Engineer: The target is anhydro-N-acetylmuramic acid kinase from Actinomycetes, an enzyme that helps recycle cell-wall sugar, and the sequence may cover only one domain. The binder is a 72-residue minibinder.
Target sequence: MRVLGLISGTSHDGIDAAVVDFATSGGFTAHGVDLRGTVLAATSVPYAPELRARLVAALPPAQTTLAEVAELDTLIGQAFAEVAADIAAEVGGVDAVCSHGQTVYHWVDGAHALGTLQIGQPAWIAEKVGAPVVSDIRIRDITVGGHGAPSCRSSTSCFSAGVPESRRR
Starting binder: MRVDVDVSASDAEVDTRVEGNTLYIIIKYRGKTIRIEIVNLPKDVDHAIMLMVPLPDDDDDDDVLFLLIRIR

The two are predicted to dock like this:
């Protein structure tokens, strides 16, 4: 099963992508699972300098508008879609895409996570790649009482999906 | 090579090891062992790998672990 993963990290420099071909020996059991992934391709593509500058200027603690956020959501989504389509074509197609997106804000109160926002509209990715896209994984953890707080796992603050959830049994 | 692994469950025990172009991850969570071997890691390319691992159990409310693996 070929899965394309996409993320832009906290440095806001660009889009990191990898296609991994996953297989399991013996399947998923009550005792666990053994998974093997083979990296088929990986790339890191910087944002266009003007797009990066707009993104950085909009980030908290700076003030911005809903219109600017909506425009960035589209432009970043289109940038993700271009990277996704290029790497997917390089490997001859993918079965699913997981897009973490570009984090712009974590809303916390002390150690309590209240919300999070990643931008990069996944519909652009789905249309251009022609595969299912899984997104909004960090907010899902918060909705069930999880954290998503930046200190959960070192400086990497992401709850992401790699394999389409609905394809299992 | 620098590897960061984030797991959606804070009570999961995570152990990682890199040997050559292969990343080994062992996760112990709620009496389950998940062994992940990622082969053919490219050198000198920052990338991320995302996994959604279903964990079936008798509760039928199948848990899912999300992993983000950042490679730098």
């Amino acid at each position: 099963m070929r899965v394309l993963g996409l993320i832009s990290g906290t440095s806001h420099d660009g889009i990191d992508a990898a296609v991994v071909d996953f297989a399991t020996s013996g399947g998923f059991t009550a005792h666990g699972v053994d998974l093997r992934g083979t990296v088929l391709a990986a790339t890191s593509v910087p944002y266009a300098p003007e797009l990066r500058a707009r993104l950085v200027a909009a980030l908290p603690p700076a003030q911005t508008t809903l219109a600017e956020v909506a425009e960035l959501d589209t432009l970043i989504g289109q940038a993700f879609a271009e990277v996704a389509a290029d790497i997917a074509a390089e490997v001859g197609g993918v079965d699913a895409v997981c897009s973490h997106g570009q984090t712009v804000y974590h809303w916390v109160d002390g150690a309590h996570a209240l919300g999070t926002l990643q931008i990069g509209q996944p519909a652009w990715i789905a249309e251009k790649v022609g595969a299912p896209v899984v997104s909004d994984i960090r907010i899902r953890d918060i909705t069930v009482g999880g954290h998503g707080a930046p200190s959960c796992r070192s400086s990497t603050s992401c709850f992401s999906a790699g394999v389409p959830e609905s394809r299992r049994r | 090579m620098r590897v960061d692994v984030d797991v959606s469950a804070s009570d999961a025990e995570v152990d990682t090891r890199v040997e050559g172009n292969t990343l080994y991850i062992i996760i112990k969570y709620r009496g389950k062992t998940i062994r992940i071997e990622i082969v053919n890691l490219p050198k000198d390319v920052d990338h991320a790998i995302m996994l959604m691992v279903p964990l079936p159990d008798d509760d039928d409310d199948d848990d899912v672990l999300f992993l983000l693996i950042r490679i730098r």
Where does the binder sit, and what holds it there?

Analyst: It sits on the edge of a target β-sheet. Binder strand 4 runs beside the target's Val33 to Val39, pairing backbone to backbone through Thr33, Arg35, Glu37 and Val39. Two salt bridges flank that pairing, binder Arg35 to target Asp34 and binder Glu37 to target Arg36. Strand 5 lays Ile49 and Leu51 over the target's Val20 and Phe22, while strand 6 reaches a helix around Ile137 and Arg140. Every structure here is a computed model and every verdict is read from such models; nothing has been measured.

Engineer: The first step is Pro56→Asp, in the loop after strand 5. How does it fare?

Analyst: Pro56→Asp is predicted to be neutral, so the starting design remains the best design so far. Pro56 rests on the target's Phe28, and Asp56 hardly reaches it. A small, charged side chain has little to offer an aromatic ring, but this contact probably contributes little in this pose, since losing it costs nothing visible.

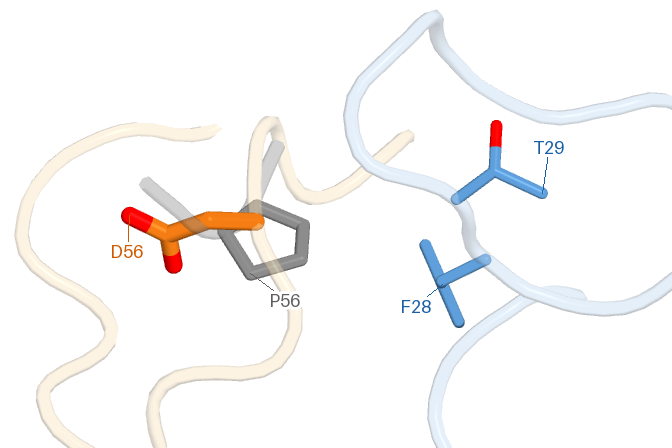
Close-up of Pro56→Asp, with the old side chain in gray, the new one in orange and the target's Phe28 and Thr29 in blue. Each close-up shows one of several predicted models, with close polar atoms joined by dashes; the text counts only contacts that most of the models share.

Engineer: The next step joins two swaps, Asp62→Gly in a loop + Leu68→Thr on strand 6. What happens?

Analyst: Asp62→Gly + Leu68→Thr scores above the start and becomes the best design so far, so both swaps are carried forward. Residue 62 has no steady target contact before or after. Leu68 packs against the target's Ile7, Thr156 and Cys158, whereas Thr68 only grazes Ile7. Elsewhere the binder's His47 gains contacts with the target's Asp16 and Ala17, while Pro42 and Val45 lose some packing. The contacts don't show why the pair comes out ahead, or which swap matters.

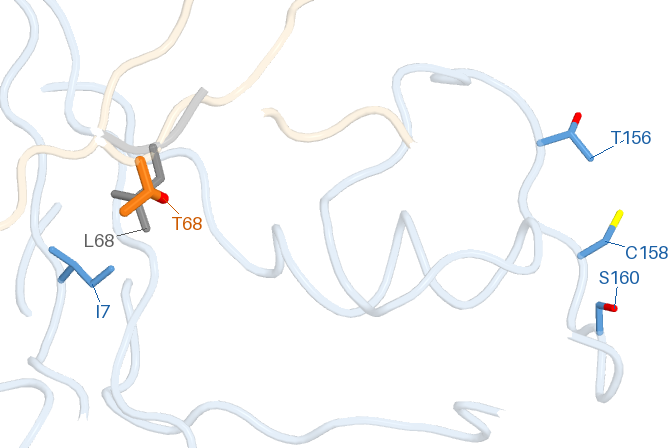
Close-up of Leu68→Thr, with the target's Ile7, Thr156, Cys158 and Ser160.

Engineer: Now Val39→Thr, at the end of strand 4. Does a polar side chain suit that edge?

Analyst: It suits it no better and no worse: Val39→Thr comes out level in the prediction, and valine stays. The backbone pairing with the target's Gly37 and Val39 is kept. The binder's Val39 packs on the target's Thr38; Thr39 instead hydrogen-bonds to Thr38 and, through its side chain, to the backbone of Gly37. The likely reading is an even trade, greasy packing for polar contacts, between side chains of similar size.

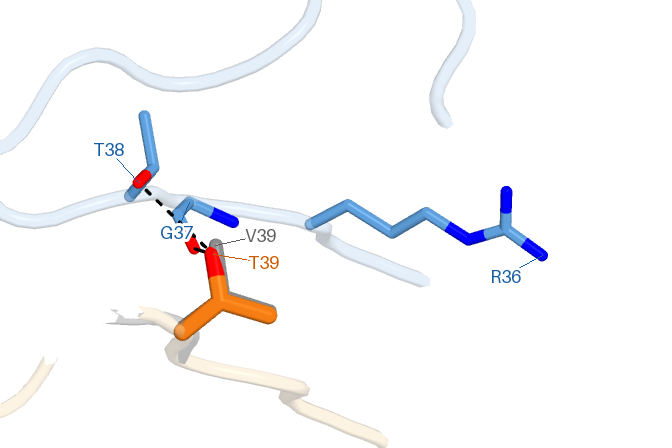
Close-up of Val39→Thr, with the target's Arg36, Gly37 and Thr38.

Engineer: Next is Val53→Trp, near the end of strand 5. What does the extra bulk do?

Analyst: With Val53→Trp the modelled interaction gets weaker, and Val53 is retained. Val53 makes only slight contact with the target's Leu35, while Trp53 packs on both Leu35 and Asp34. Yet strand 4 loses ground: Lys32 gives up its hydrogen bond to the backbone of Ala30, Thr33 its backbone pairing with Val33, and Ile34 its packing on Val33. Tryptophan is probably too large here, gaining local contact at the expense of the neighboring strand.

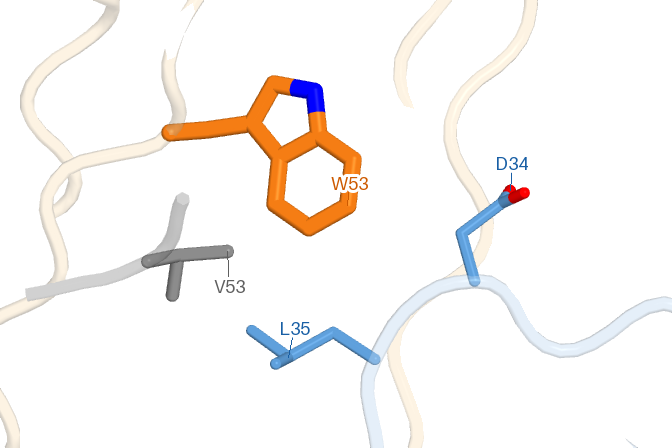
Close-up of Val53→Trp, with the target's Asp34 and Leu35.

Engineer: Then Ala48→Ser on strand 5 + Phe66→Tyr on strand 6, each adding a hydroxyl. Better or worse?

Analyst: Neither: Ala48→Ser + Phe66→Tyr is predicted to bind about as well as the best design so far, which stands unchanged. Ser48 keeps the backbone hydrogen bond to the target's Asp16 and the packing on it. Tyr66 stays against Cys98, Val134 and Ile137, as Phe66 does. Both swaps keep the size and contacts nearly the same, which fits the flat result.

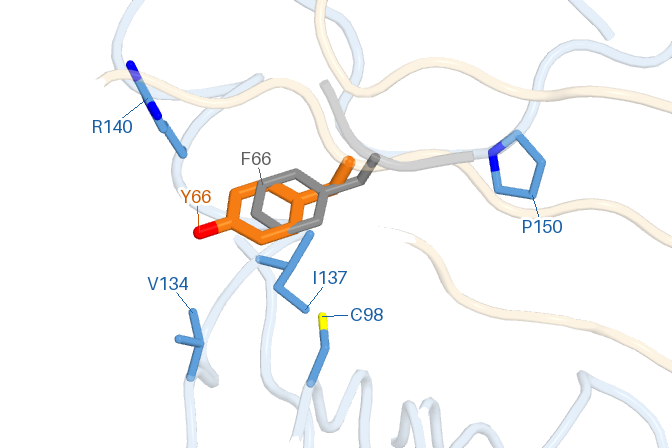
Close-up of Phe66→Tyr, with the target's Cys98, Val134, Ile137, Arg140 and Pro150.

Engineer: What about His47→Ile, at the start of strand 5?

Analyst: His47→Ile is predicted to be beneficial, and it joins Gly62 and Thr68 in the best design so far. His47 packs on the target's Asp16, Ala42 and Thr43, and its side chain hydrogen-bonds to the backbone of Ala17. Ile47 gives all that up and packs on Ala18, with the binder settling into a different pose. A greasy side chain plausibly suits small, nonpolar Ala18, though the change of pose means that this one contact can't explain the whole gain.

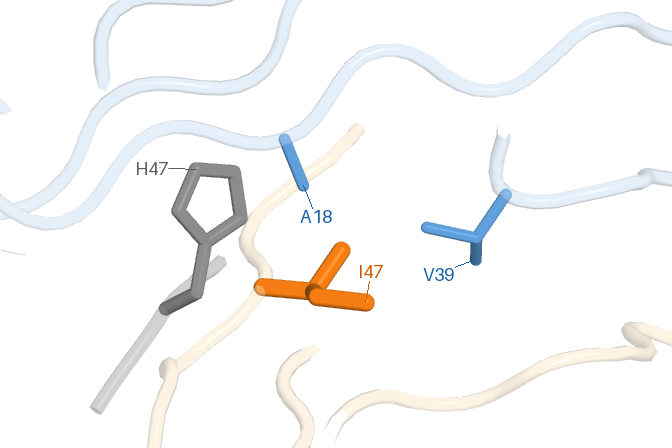
Close-up of His47→Ile, with the old binder laid onto the new pose and the target's Ala18 and Val39 shown.

Engineer: From that design, Asp6→Leu on strand 1. Asp6 now lies near the target's Asp141, so does removing a negative charge help?

Analyst: Not visibly; Asp6→Leu is predicted to be neutral, and Asp6 remains. Both side chains pack on Asp141. Leucine removes the clash of like charges, but a greasy side chain gains little beside an acid, which may be why the two come out even.

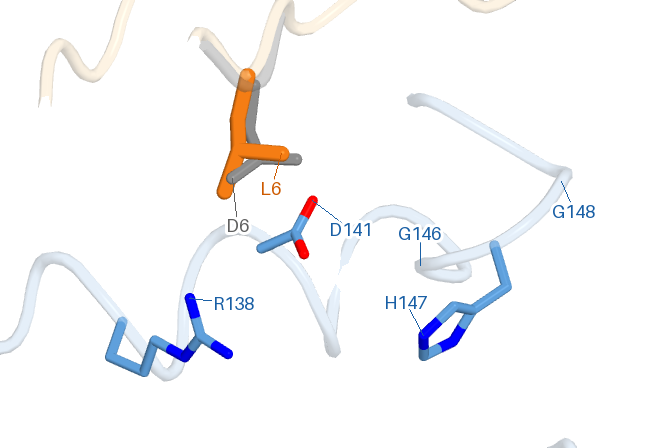
Close-up of Asp6→Leu, with the target's Arg138, Asp141, Gly146, His147 and Gly148.

Engineer: Next, Pro54→Gly, in the loop just after strand 5. What does the model say?

Analyst: Pro54→Gly falls far behind in the prediction, so proline is kept. Pro54 packs on the target's Val163, and Gly54 has no steady contact. Further away, Asp6 leaves Asp141 and Ile38 leaves Phe22, while Met50 gains His100. Glycine removes the side chain and also loosens the backbone, and that added flexibility may be what unsettles the pose.

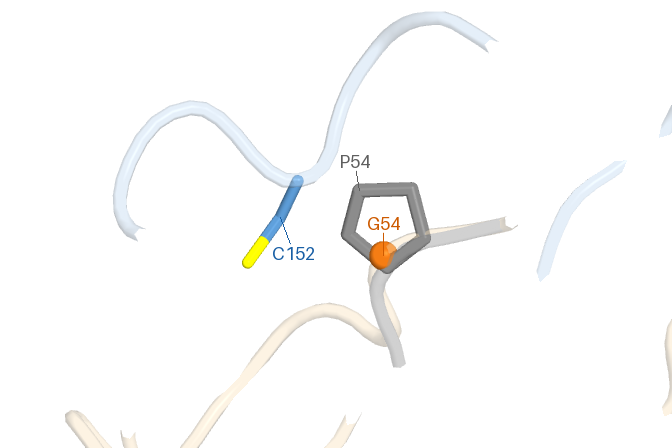
Close-up of Pro54→Gly, with the old binder laid onto the new pose and the target's Cys152 shown.

Engineer: Now Arg30→Phe in a loop + Arg35→Tyr on strand 4. The second removes a salt bridge. How much does that matter?

Analyst: Little, it seems: Arg30→Phe + Arg35→Tyr scores neither above nor below the best design so far, and both arginines stay. Residue 30 has no steady contact either way. Tyr35 loses the salt bridge to the target's Asp34 but still packs on it, and the backbone pairing with Val33 and Leu35 is intact. That surviving pairing may be why the lost charge pair is tolerated.

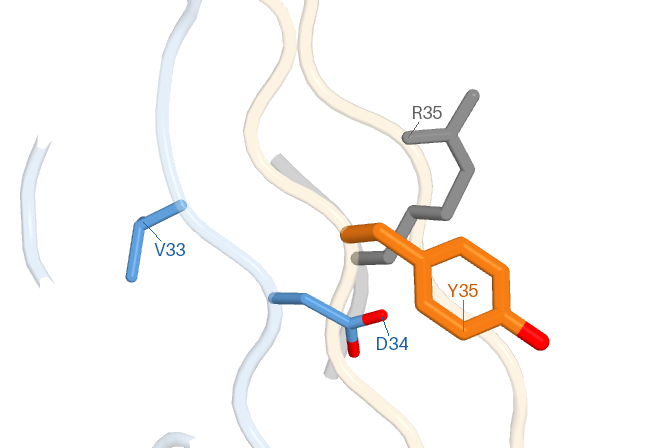
Close-up of Arg35→Tyr, with the target's Val33 and Asp34.

Engineer: Phe66→Tyr comes up again, this time alone and in the newer pose. Does it behave differently?

Analyst: No, Phe66→Tyr is again predicted to be neutral, and phenylalanine stays. The contacts do differ: Phe66 packs on the target's Arg140, while Tyr66 turns to Pro150 and Cys158. Either aromatic ring apparently finds a serviceable surface here.

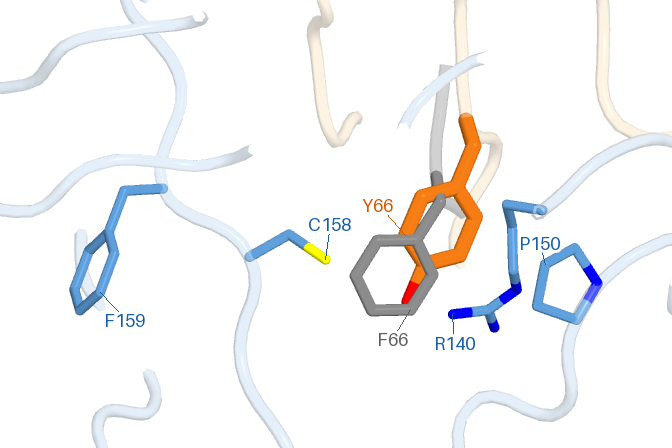
Close-up of Phe66→Tyr in the newer pose, with the target's Arg140, Pro150, Cys158 and Phe159.

Engineer: The following step pairs Ile49→Arg, mid-strand 5, + Pro56→Leu, in the loop beyond. What is the result?

Analyst: Ile49→Arg + Pro56→Leu is predicted to bind far worse, and neither swap is kept. Ile49 packs on the target's Phe22, but Arg49 shifts to Ala18. Pro56 now covers Phe28, Thr29, Ala30 and Gly32, and Leu56 barely meets Phe28. The whole pose changes too. A charged arginine in a greasy patch is a plausible culprit, but the two swaps come together, so the blame can't be assigned.

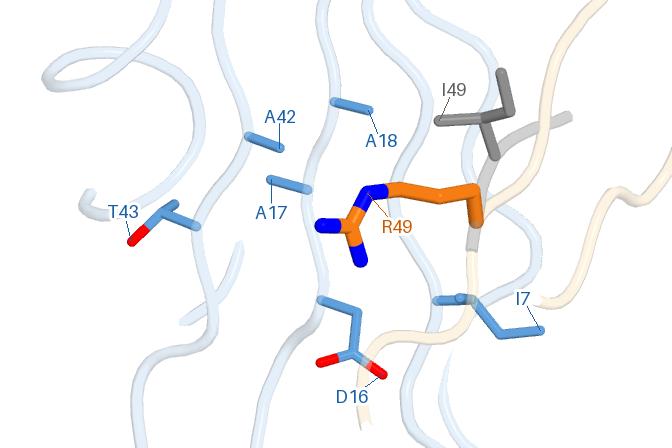
Close-up of Ile49→Arg, with the old binder laid onto the new pose and the target's Ile7, Asp16, Ala17, Ala18, Ala42 and Thr43 shown.

Engineer: Next is Met50→Phe, also on strand 5. Does an aromatic ring gain anything?

Analyst: Met50→Phe makes no clear difference in the prediction, so methionine stays. Both side chains pack on the target's Val134 and Ile137. Both are large and greasy, which probably makes them interchangeable against this nonpolar pair.

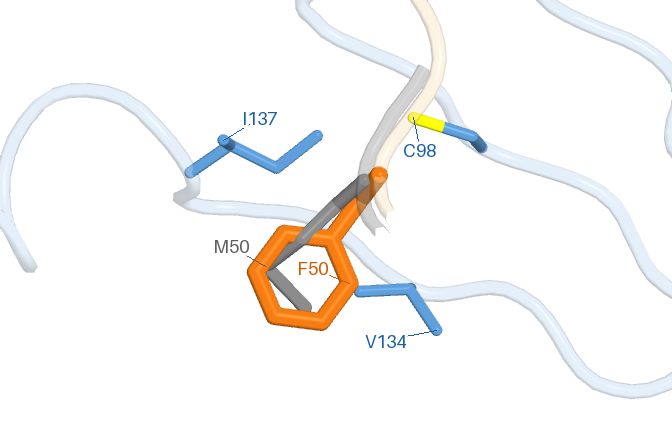
Close-up of Met50→Phe, with the target's Cys98, Val134 and Ile137.

Engineer: And Ile49→Leu, the same position as the arginine but a much gentler change?

Analyst: Ile49→Leu is predicted to be neutral, leaving isoleucine in place. Leu49 keeps the packing on the target's Phe22 and adds Val20. With size and greasiness preserved, the patch seems indifferent to the side chain's exact shape.

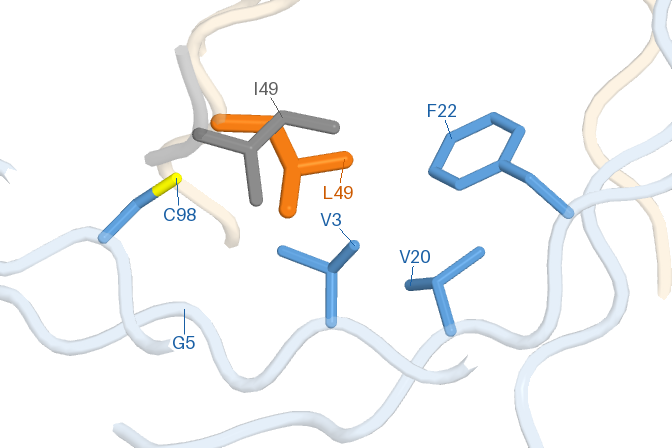
Close-up of Ile49→Leu, with the target's Val3, Gly5, Val20, Phe22 and Cys98.

Engineer: Now Ile47→Leu on strand 5 + Arg70→Leu on strand 6. Does the pair move the score?

Analyst: Ile47→Leu + Arg70→Leu leaves the modelled interaction about as strong as before, and neither swap is carried forward. Leu47 packs on the target's Ala18 just as Ile47 does. Arg70 lies against Arg138, a like charge; Leu70 escapes that but only brushes Ile7, and Phe66 loses Arg140. Relief from repulsion may be offset by the lost packing.

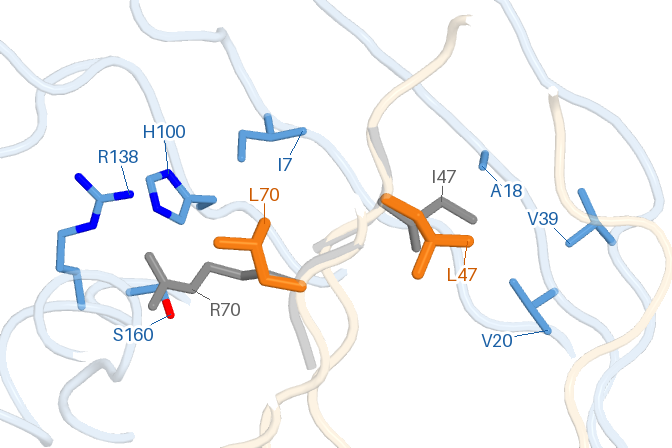
Close-up of Arg70→Leu and Ile47→Leu, with the target's Ile7, Ala18, Val20, Val39, His100, Arg138 and Ser160.

Engineer: Then Pro54→Arg + Asp58→Glu, both in the loop after strand 5. How does this one compare?

Analyst: Pro54→Arg + Asp58→Glu comes out even with the best design so far, which is unchanged. Arg54 leaves the target's Val163 and only skims Phe28 and Val33; residue 58 has no steady contact in either form. Losing Val163 therefore need not be costly, which makes glycine's flexibility the likelier problem at position 54.

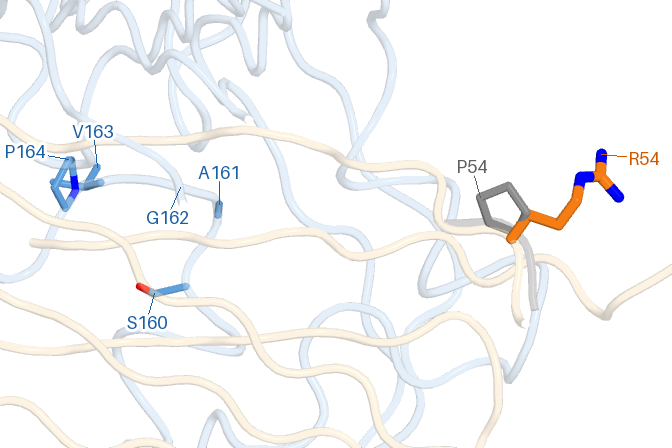
Close-up of Pro54→Arg, with the target's Ser160, Ala161, Gly162, Val163 and Pro164.

Engineer: Which design finishes ahead, and how far has it come?

Analyst: The overall best is the start plus Asp62→Gly, Leu68→Thr and His47→Ile. It is predicted to bind far better than the starting design, and its modelled interface is confident. In its final pose, Thr68 packs on the target's Ile137 and hydrogen-bonds to Asp141.
Final binder: MRVDVDVSASDAEVDTRVEGNTLYIIIKYRGKTIRIEIVNLPKDVDIAIMLMVPLPDDDDDGDVLFLTIRIR

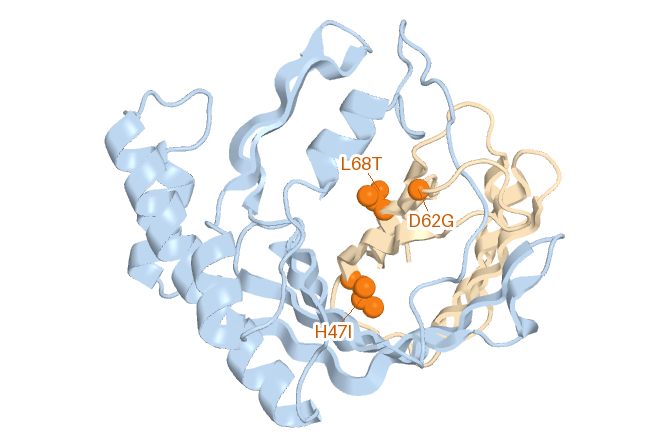
The whole final complex, with the target in pale blue, the binder in pale orange and the side chains that differ from the start as orange spheres.

Engineer: So what does this target want from a binder?

Analyst: The predictions favor a strand that pairs with the target's Val33 to Val39, as binder residues 33 to 39 do. Position 39 accepts valine or threonine. The salt bridge from Arg35 looks dispensable, though its loss was modelled only alongside Arg30→Phe; the one from Glu37 to the target's Arg36 is untested.

Strand 5 should present greasy side chains. Isoleucine is favored over histidine at 47, beside Ala18, and leucine seems to serve too. Isoleucine or leucine fits at 49, near Phe22, and methionine or phenylalanine at 50, against Val134 and Ile137. Arginine at 49 is best avoided, with the caution that it came with Pro56→Leu. At 53, valine is preferred to bulky tryptophan.

In the loop that follows, glycine at 54 is the clearest thing to avoid; proline works, and arginine appears tolerable. On strand 6, either phenylalanine or tyrosine serves at 66, and threonine at 68 belongs to a favorable pair whose credit can't be divided. Easing like charges at 6 or 70 brings no predicted gain, so the better wager is to protect the strand pairing and the greasy face beside it.